# A nanobody against an ABM domain protein

The surface this nanobody covers combines helices, strands and a connecting loop, with hydrophobic side chains lying among polar and acidic ones. It belongs to an ABM domain-containing protein from a Dehalococcoidia bacterium. All structures and binding effects here are model predictions, not experimental findings.

Target sequence: MPTTLWRLKVAADKQAEFERLTSQLVRDVAENEPESIFEYRRGVEDPLTYVLFLSFDDEQAFQRYSTADYHTGASGQIMECLAEAPVPDELERF

Starting nanobody: QVQLVESGGGLVQAGGSLRLSCAASGLIFSNYARGWFRQAPGKEREFVAAIWSNGFTYYADSVKGRFTISRDNSKNTQYLQMNSLKPEDTAVYYCAAGPPFGFGFRRSVQYWGQGTQVTVSS

In silico complex, binder last:
Amino acid sequence: MPTTLWRLKVAADKQAEFERLTSQLVRDVAENEPESIFEYRRGVEDPLTYVLFLSFDDEQAFQRYSTADYHTGASGQIMECLAEAPVPDELERF
Amino acid sequence: QVQLVESGGGLVQAGGSLRLSCAASGLIFSNYARGWFRQAPGKEREFVAAIWSNGFTYYADSVKGRFTISRDNSKNTQYLQMNSLKPEDTAVYYCAAGPPFGFGFRRSVQYWGQGTQVTVSS
């Protein structure tokens, strides 16, 4: 069960665009991978820090998401909203 | 059909420099991250460096300050400049490409090169 936590730091002048793009991506993932968990949260004390938690049923589901047009089309634009390189943590179920 | 082909590997003395190139043929999405992994004999393939389409870079701690990744999208090519090489940098170096929010993990790499040998002698 591929599971990753991403920490994202958004550039201040790009916050609205980031939220627009990520809200659309969340909807697209829910439509295309309904068994997945794919959720963003914004920091309370630092609202330019976001966390994305994603988890897919198996490697095949992750690969479908990773290469799908809706993801690859959005991911470049989302990257351009970041102030820093995204930071991942790979996770596993216990 | 996408192919990644590494070049520029070889034998170099410790303290020396080497520049690896990776030419891609076929269509790779422009927003894909590009990177390098390496595998020493008897070890697992490990991450070395990545560059995203917006110019962000990320390096393994063991190579920070010595290696520089770059990309030239007009030539569909990525590079790894390796300076201050050490014997422990000896490995087969693999060019890699994959989606931006997954890159850095070997399981998330979509395209691999065949590898080029780098040998650093003392």

Numbering runs sequentially along each chain, not by an antibody scheme. Every mutation is made in the binder, starting from the working design, the best one so far.

## The CDR3 loop and its neighbours

Trial 1 changes Asn31 to Ile, Pro99 to Tyr and Arg107 to Met. Asn31 hydrogen-bonds to the backbone of target Thr72, Pro99 rests on target Ser66, and Arg107 forms salt bridges with target Glu59 and Glu90. Is this variant a weaker or stronger partner?

Result: Weaker, the prediction suggests. No reliable pose emerges, though giving up polar contacts is a plausible cost.

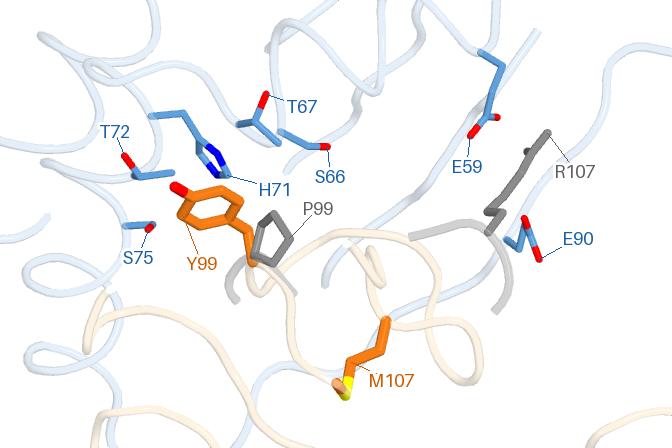
Arg107 to Met and Pro99 to Tyr, overlaid on the earlier pose, with old side chains gray, new ones orange, and target residues including Glu59, Ser66 and Glu90 blue. Each close-up shows one of several predicted models, with close polar atoms joined by dashes; some don't hold up in repeat predictions, and the text doesn't count them.

Trial 2 changes the salt-bridging Arg107 to Lys, and Ser108, which touches target Phe62, to Lys. How would you characterise the outcome?

Result: Impaired predicted binding. The variant cannot be placed with confidence, so we learn only that keeping a positive charge at 107 is not enough in this pair.

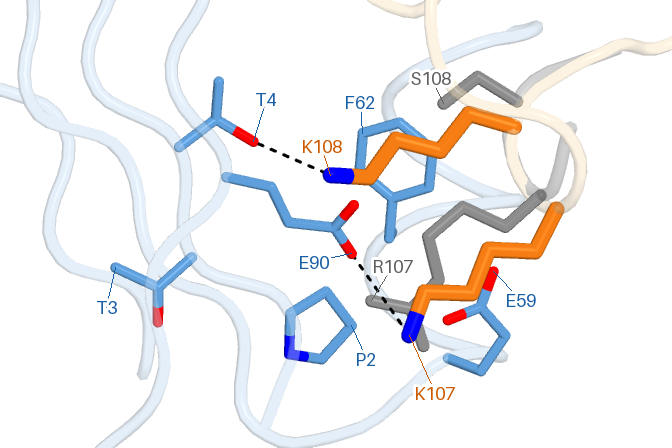
Arg107 to Lys and Ser108 to Lys, with target Glu59, Phe62 and Glu90.

Trial 3 changes Gly104, which has no steady contact, to Ser, and Arg107, partner of the target glutamates, to Tyr. Would this tighten or loosen the grip?

Result: Tighten it, in the model, and both mutations are kept. Ser104 meets target Pro88, while Tyr107 lies against target Pro2, Glu59 and Phe62 and retains a backbone hydrogen bond to Gln63. The added packing may outweigh the lost salt bridges.

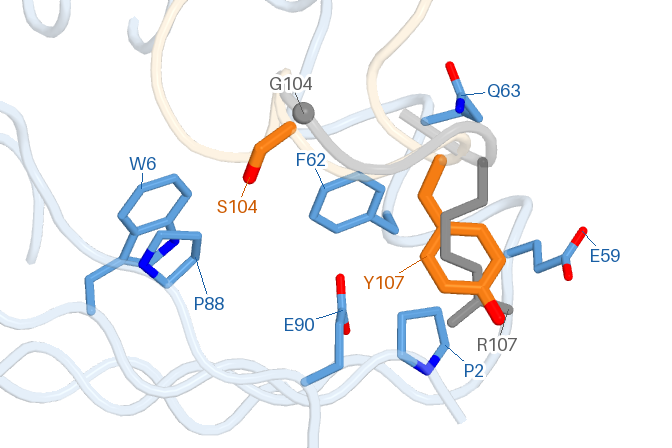
Arg107 to Tyr and Gly104 to Ser, with target Glu59, Phe62 and Pro88.

## Across the strands and helices

Trial 4 changes Tyr58 to Arg and Gly102 to Arg. Tyr58 sits against target Pro88, and Gly102 grazes target Trp6. Relative to the working design, is this a tighter or looser binder?

Result: Looser, by prediction. There is no dependable pose to explain why, but arginine may be too bulky for the space a glycine occupies.

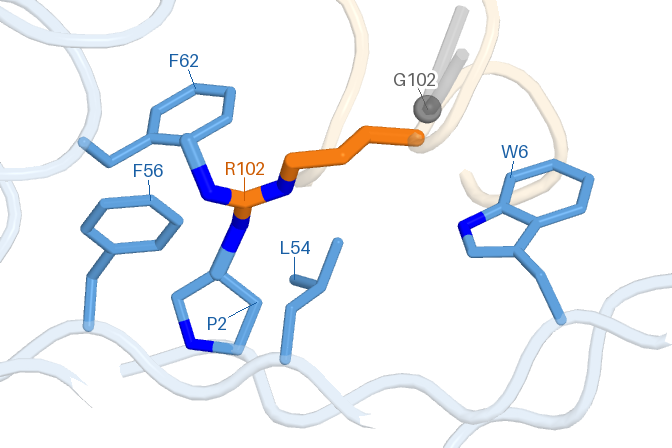
Gly102 to Arg, with target Trp6, Leu54, Phe56 and Phe62.

Trial 5 changes Tyr32 to Arg, Pro99 to Ile and Phe105 to Leu. Tyr32 brushes target Thr72, Pro99 contacts target Ser66 and Thr67, and Phe105 contacts target Thr4 and Glu90. Does this do anything to binding?

Result: Yes, it weakens predicted binding. The pose is uncertain, and no single mutation can be blamed.

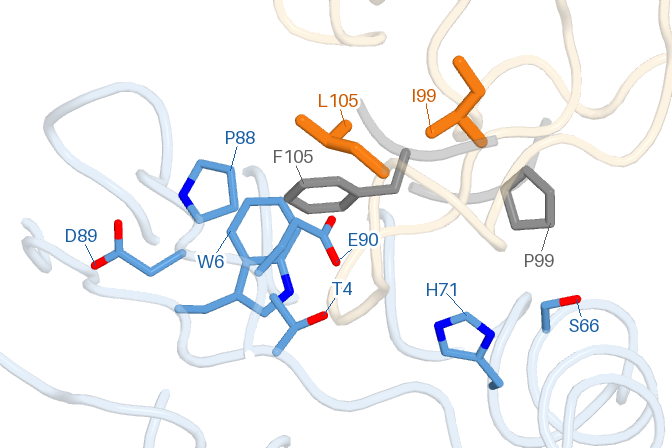
Phe105 to Leu and Pro99 to Ile, with target Thr4, Ser66 and Glu90.

Trial 6 changes Phe29 to Arg, Tyr58 to Arg and Gly102 to Asn. Phe29 has no steady partner, Tyr58 leans on target Pro88, and Gly102 just reaches target Trp6. Is this an improvement over the working design?

Result: Yes, a predicted improvement, and all three carry forward. Arg29 forms a salt bridge with target Asp69, Arg58 lies along target Val87 and Pro88, and Asn102 hydrogen-bonds to target Ser66. Because trial 4 also contains Arg58, its loss more likely comes from Arg102.

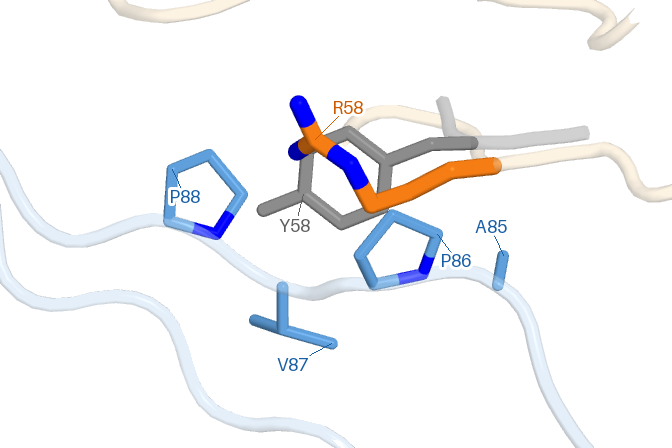
Tyr58 to Arg, with target Val87 and Pro88.

Trial 7 changes only Phe105, whose ring now rests against target Glu90, to Ser. Is the variant a weaker or stronger partner?

Result: Stronger, it appears from the model, and Ser105 stays. It still touches target Glu90 and bonds to it through its backbone, replacing a bond from binder Arg106. Binder Ser104 also reaches target Trp6, although Tyr107 loses some packing. A small polar residue probably suits this acidic neighbour better than a hydrophobic ring.

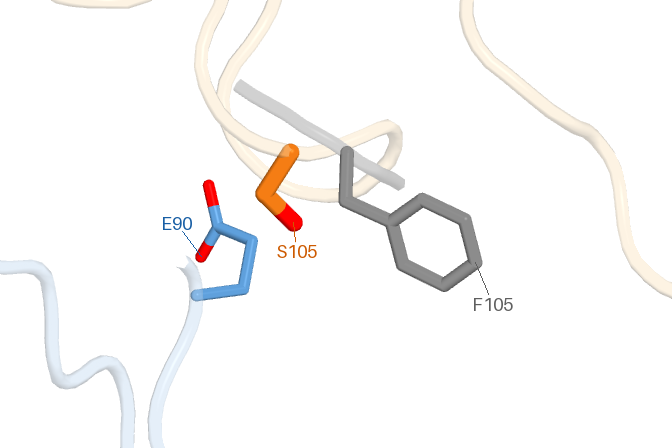
Phe105 to Ser, with target Glu90.

Trial 8 changes Phe56 to Arg, Arg58 to Gln and Pro100 to Tyr. Phe56 covers the target loop from Leu82 to Ala85, Arg58 touches target Pro88, and Pro100 meets target Ser75 and Met79. How would you describe the effect?

Result: Severely impaired predicted binding. No trustworthy pose is available, but disturbing several packing contacts together is a likely cause.

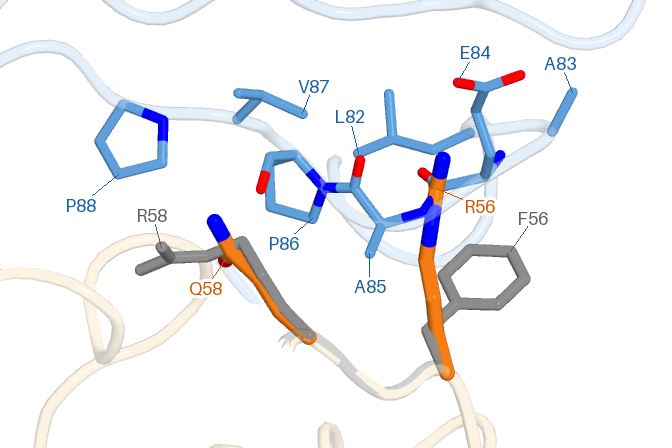
Phe56 to Arg and Arg58 to Gln, overlaid on the earlier pose, with target Leu82 through Pro88.

Trial 9 changes Asn31 to Asp, Ala33 to Val and Phe103 to Leu. Asn31 bonds to the backbone of target Thr72 and touches Gly76, Ala33 has no steady contact, and Phe103 skims target Trp6 and Pro88. Would the grip tighten or loosen?

Result: It is predicted to tighten, and this becomes the working design. The new residues hardly touch the target. Elsewhere, binder Phe56 gains target Met79 and the backbone of binder Val109 bonds to target Gln63, while the Arg29 salt bridge and hydrogen bonds from Asn54 and Ser105 disappear. The contacts do not clearly explain the gain; the loops may settle differently.

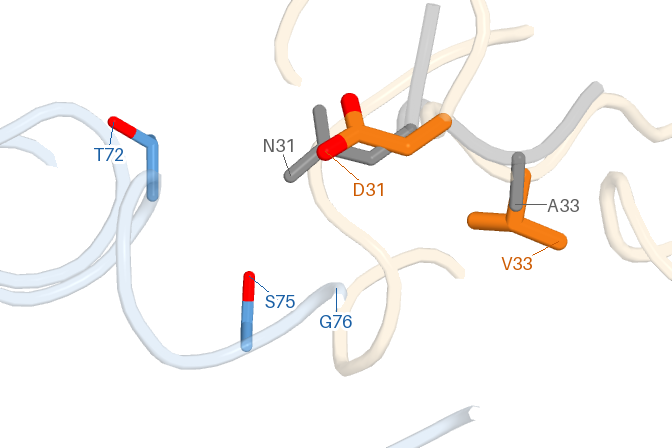
Asn31 to Asp and Ala33 to Val, with target Thr72, Ser75 and Gly76.

## Beside target Pro88 and Glu90

Trial 10 changes Pro99 to Gln and Ser104 to Lys. Pro99 now touches target Thr72, while Ser104 nestles against target Trp6 and Pro88 and hydrogen-bonds to Glu90. Is this binder tighter or looser than the working design?

Result: Much looser, as modelled. Gln99 bonds to the backbone of target Ser66, but binder Asn102 loses its bond to that serine. Lys104 gives up the Trp6 contact and the Glu90 hydrogen bond, suggesting that fit matters more here than complementary charge.

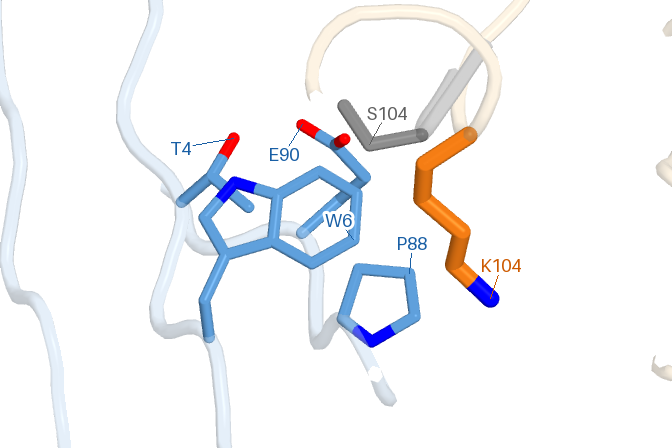
Ser104 to Lys, with target Trp6, Pro88 and Glu90.

Trial 11 changes Trp52 to Phe and Ser105 to Phe. Trp52 spans target Met79, Ala85 and Pro86, and Ser105 touches target Glu90. Does binding change at all?

Result: Yes, it weakens greatly in the prediction. Phe52 no longer reaches target Ala85, and Phe105 finds no steady contact. Trial 7 already favors serine over phenylalanine at 105, so the smaller ring at 52 need not be the main cause.

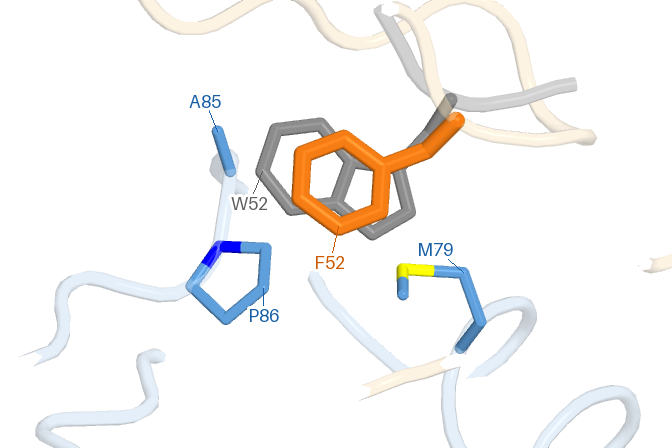
Trp52 to Phe, with target Met79, Ala85 and Pro86.

Trial 12 changes Ser105, beside target Glu90, to Thr, and Val109, whose backbone bonds to target Gln63, to Leu. Is this an improvement?

Result: No, it is a large predicted step backward. Thr105 gains hydrogen bonds to target Glu90, but Leu109 loses steady contact and binder Ser104 leaves target Trp6. Even slightly larger side chains may displace the loop at a cost that new bonds cannot repay.

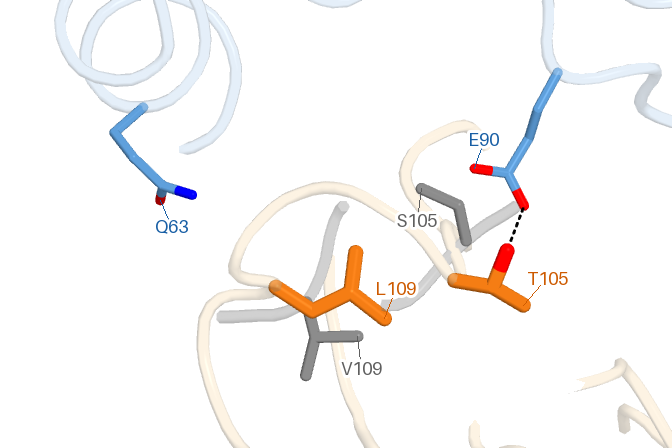
Ser105 to Thr and Val109 to Leu, with target Gln63 and Glu90.

Trial 13 changes Arg58, on target Pro88, to Trp, and Ser105, on target Glu90, to Asn. Does that make a weaker or stronger partner?

Result: Far weaker, by prediction. Trp58 covers target Val87 and Pro88, and the Asn105 backbone bonds to target Glu90. The cost may lie elsewhere, since binder Phe56, Ser104 and Val109 lose their respective links to target Met79, Trp6 and Gln63.

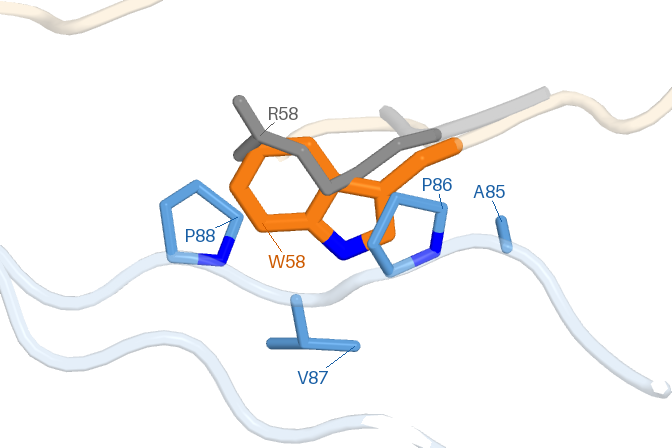
Arg58 to Trp, with target Val87 and Pro88.

Trial 14 changes Arg29 to Asn, Phe56 to Trp and Ser104 to Arg. Arg29 now only grazes target Thr72, Phe56 covers target Met79 and Leu82 to Ala85, and Ser104 engages target Trp6, Pro88 and Glu90. What is the binding outcome?

Result: Greatly impaired binding, as computed. Asn29 has no steady contact, and Trp56 adds no partners while binder Trp52 loses target Ala85. Arg104 keeps the packing but lacks the Glu90 hydrogen bond, which may contribute.

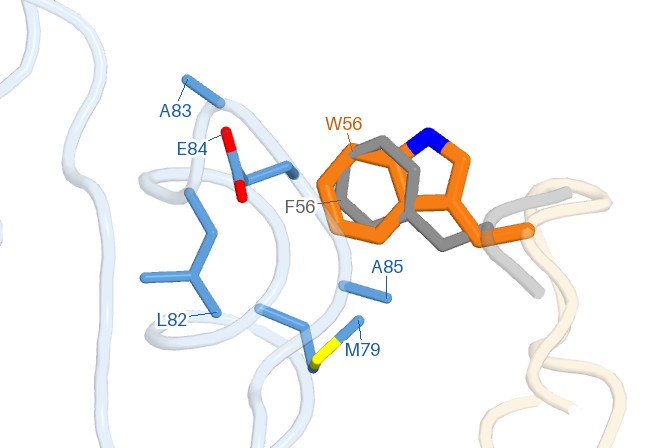
Phe56 to Trp, with target Met79 and Leu82 through Ala85.

## Around target Trp6

Trial 15 changes Tyr32 to Phe, Asn54 to Phe and Phe101 to Tyr. Tyr32 and Asn54 lightly touch target Thr72 and Met79, respectively, while Phe101 sits among target Trp6, Leu8, Ser75, Ile78, Leu82 and Pro86. Is this a tighter or looser binder?

Result: Much looser, the model predicts, and it finds no convincing pose. Burying a hydroxyl in that largely hydrophobic pocket could be costly, though the other mutations may share responsibility.

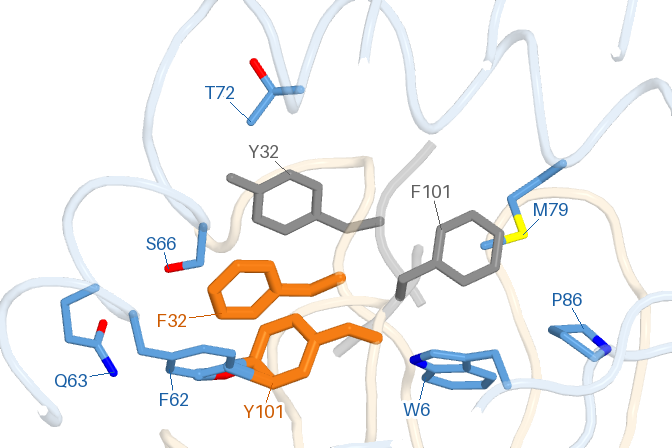
Phe101 to Tyr and Tyr32 to Phe, with target Trp6, Thr72, Met79 and Pro86.

Trial 16 changes Arg58 to Gly and Val109 to Gly. Arg58 rests on target Pro88, and the Val109 backbone bonds to target Gln63. Does this affect binding?

Result: Yes, predicted binding weakens sharply. Gly58 has no steady contact, Gly109 scarcely reaches target Gln63, and binder Ser104 loses its packing against target Trp6 and Pro88. Glycine probably removes support and adds flexibility, outweighing new contacts from binder Arg29 and Asn102.

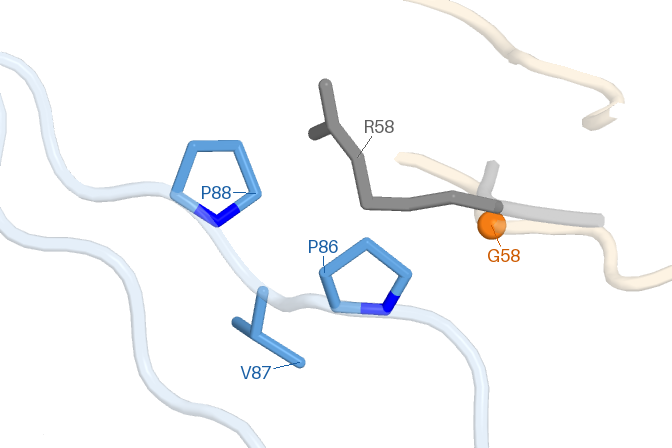
Arg58 to Gly, with target Pro86, Val87 and Pro88.

Trial 17 changes only Ser104, which touches target Trp6 and Pro88 and bonds to Glu90, to Asn. Does this improve on the working design?

Result: No, it is a predicted step backward. Asn104 merely rests against target Glu90, and binder Val109 loses its bond to target Gln63, although binder Ser105 gains a backbone bond to Glu90. This isolated mutation suggests that serine's small size matters along with its polarity.

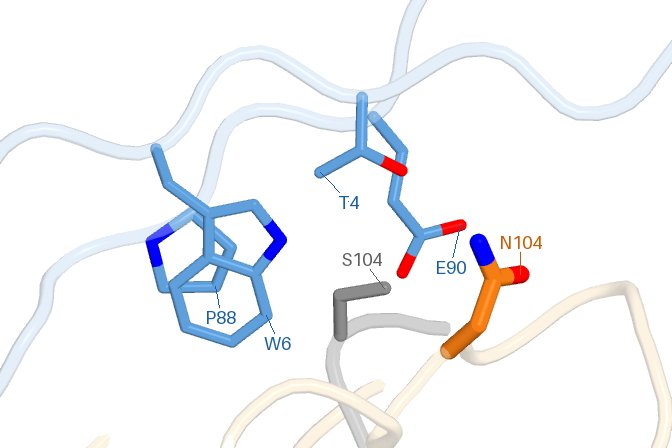
Ser104 to Asn, with target Trp6, Pro88 and Glu90.

## What this surface wants

The best design comes from trial 9 and is predicted to bind far better than the start. It carries Arg29, Asp31, Val33, Arg58, Asn102, Leu103, Ser104, Ser105 and Tyr107.

Final sequence: QVQLVESGGGLVQAGGSLRLSCAASGLIRSDYVRGWFRQAPGKEREFVAAIWSNGFTRYADSVKGRFTISRDNSKNTQYLQMNSLKPEDTAVYYCAAGPPFNLSSRYSVQYWGQGTQVTVSS

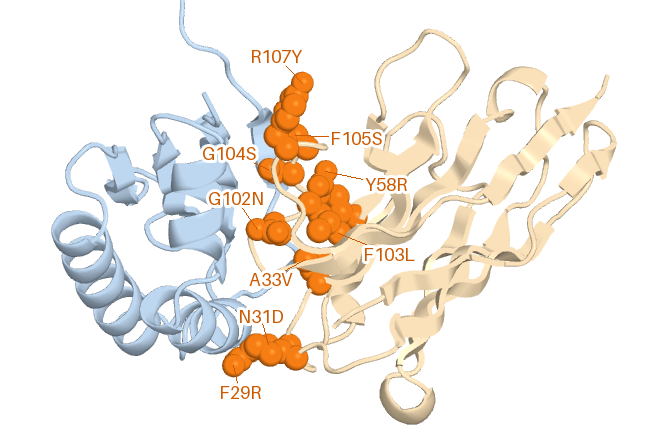
The final complex, with the target pale blue, the binder pale orange and side chains that differ from the start as orange spheres.

The predictions favor a hydrophobic centre, with binder Phe101 in the pocket beside target Trp6, and binder Trp52, Phe56 and Pro100 gathered around target Met79. Every variant altering these fares much worse, though none alters one alone. At binder position 58, arginine supplies a long side chain to lie against target Pro88.

Around that centre, the predictions favor small polar binder residues. The clearest evidence supports serines at 104 and 105, beside target Glu90. Asn102 and the backbone of Val109 add hydrogen bonds to target Ser66 and Gln63.

Salt bridges appear dispensable, as the best design does without those of Arg107 and Arg29. The predictions argue against bulk at 104 and 105 and, more tentatively, against arginine at 102, a hydroxyl on the ring at 101, or replacing Pro99 or Val109. They favor preserving the fit of the whole CDR3 loop over adding a local hydrogen bond at its expense.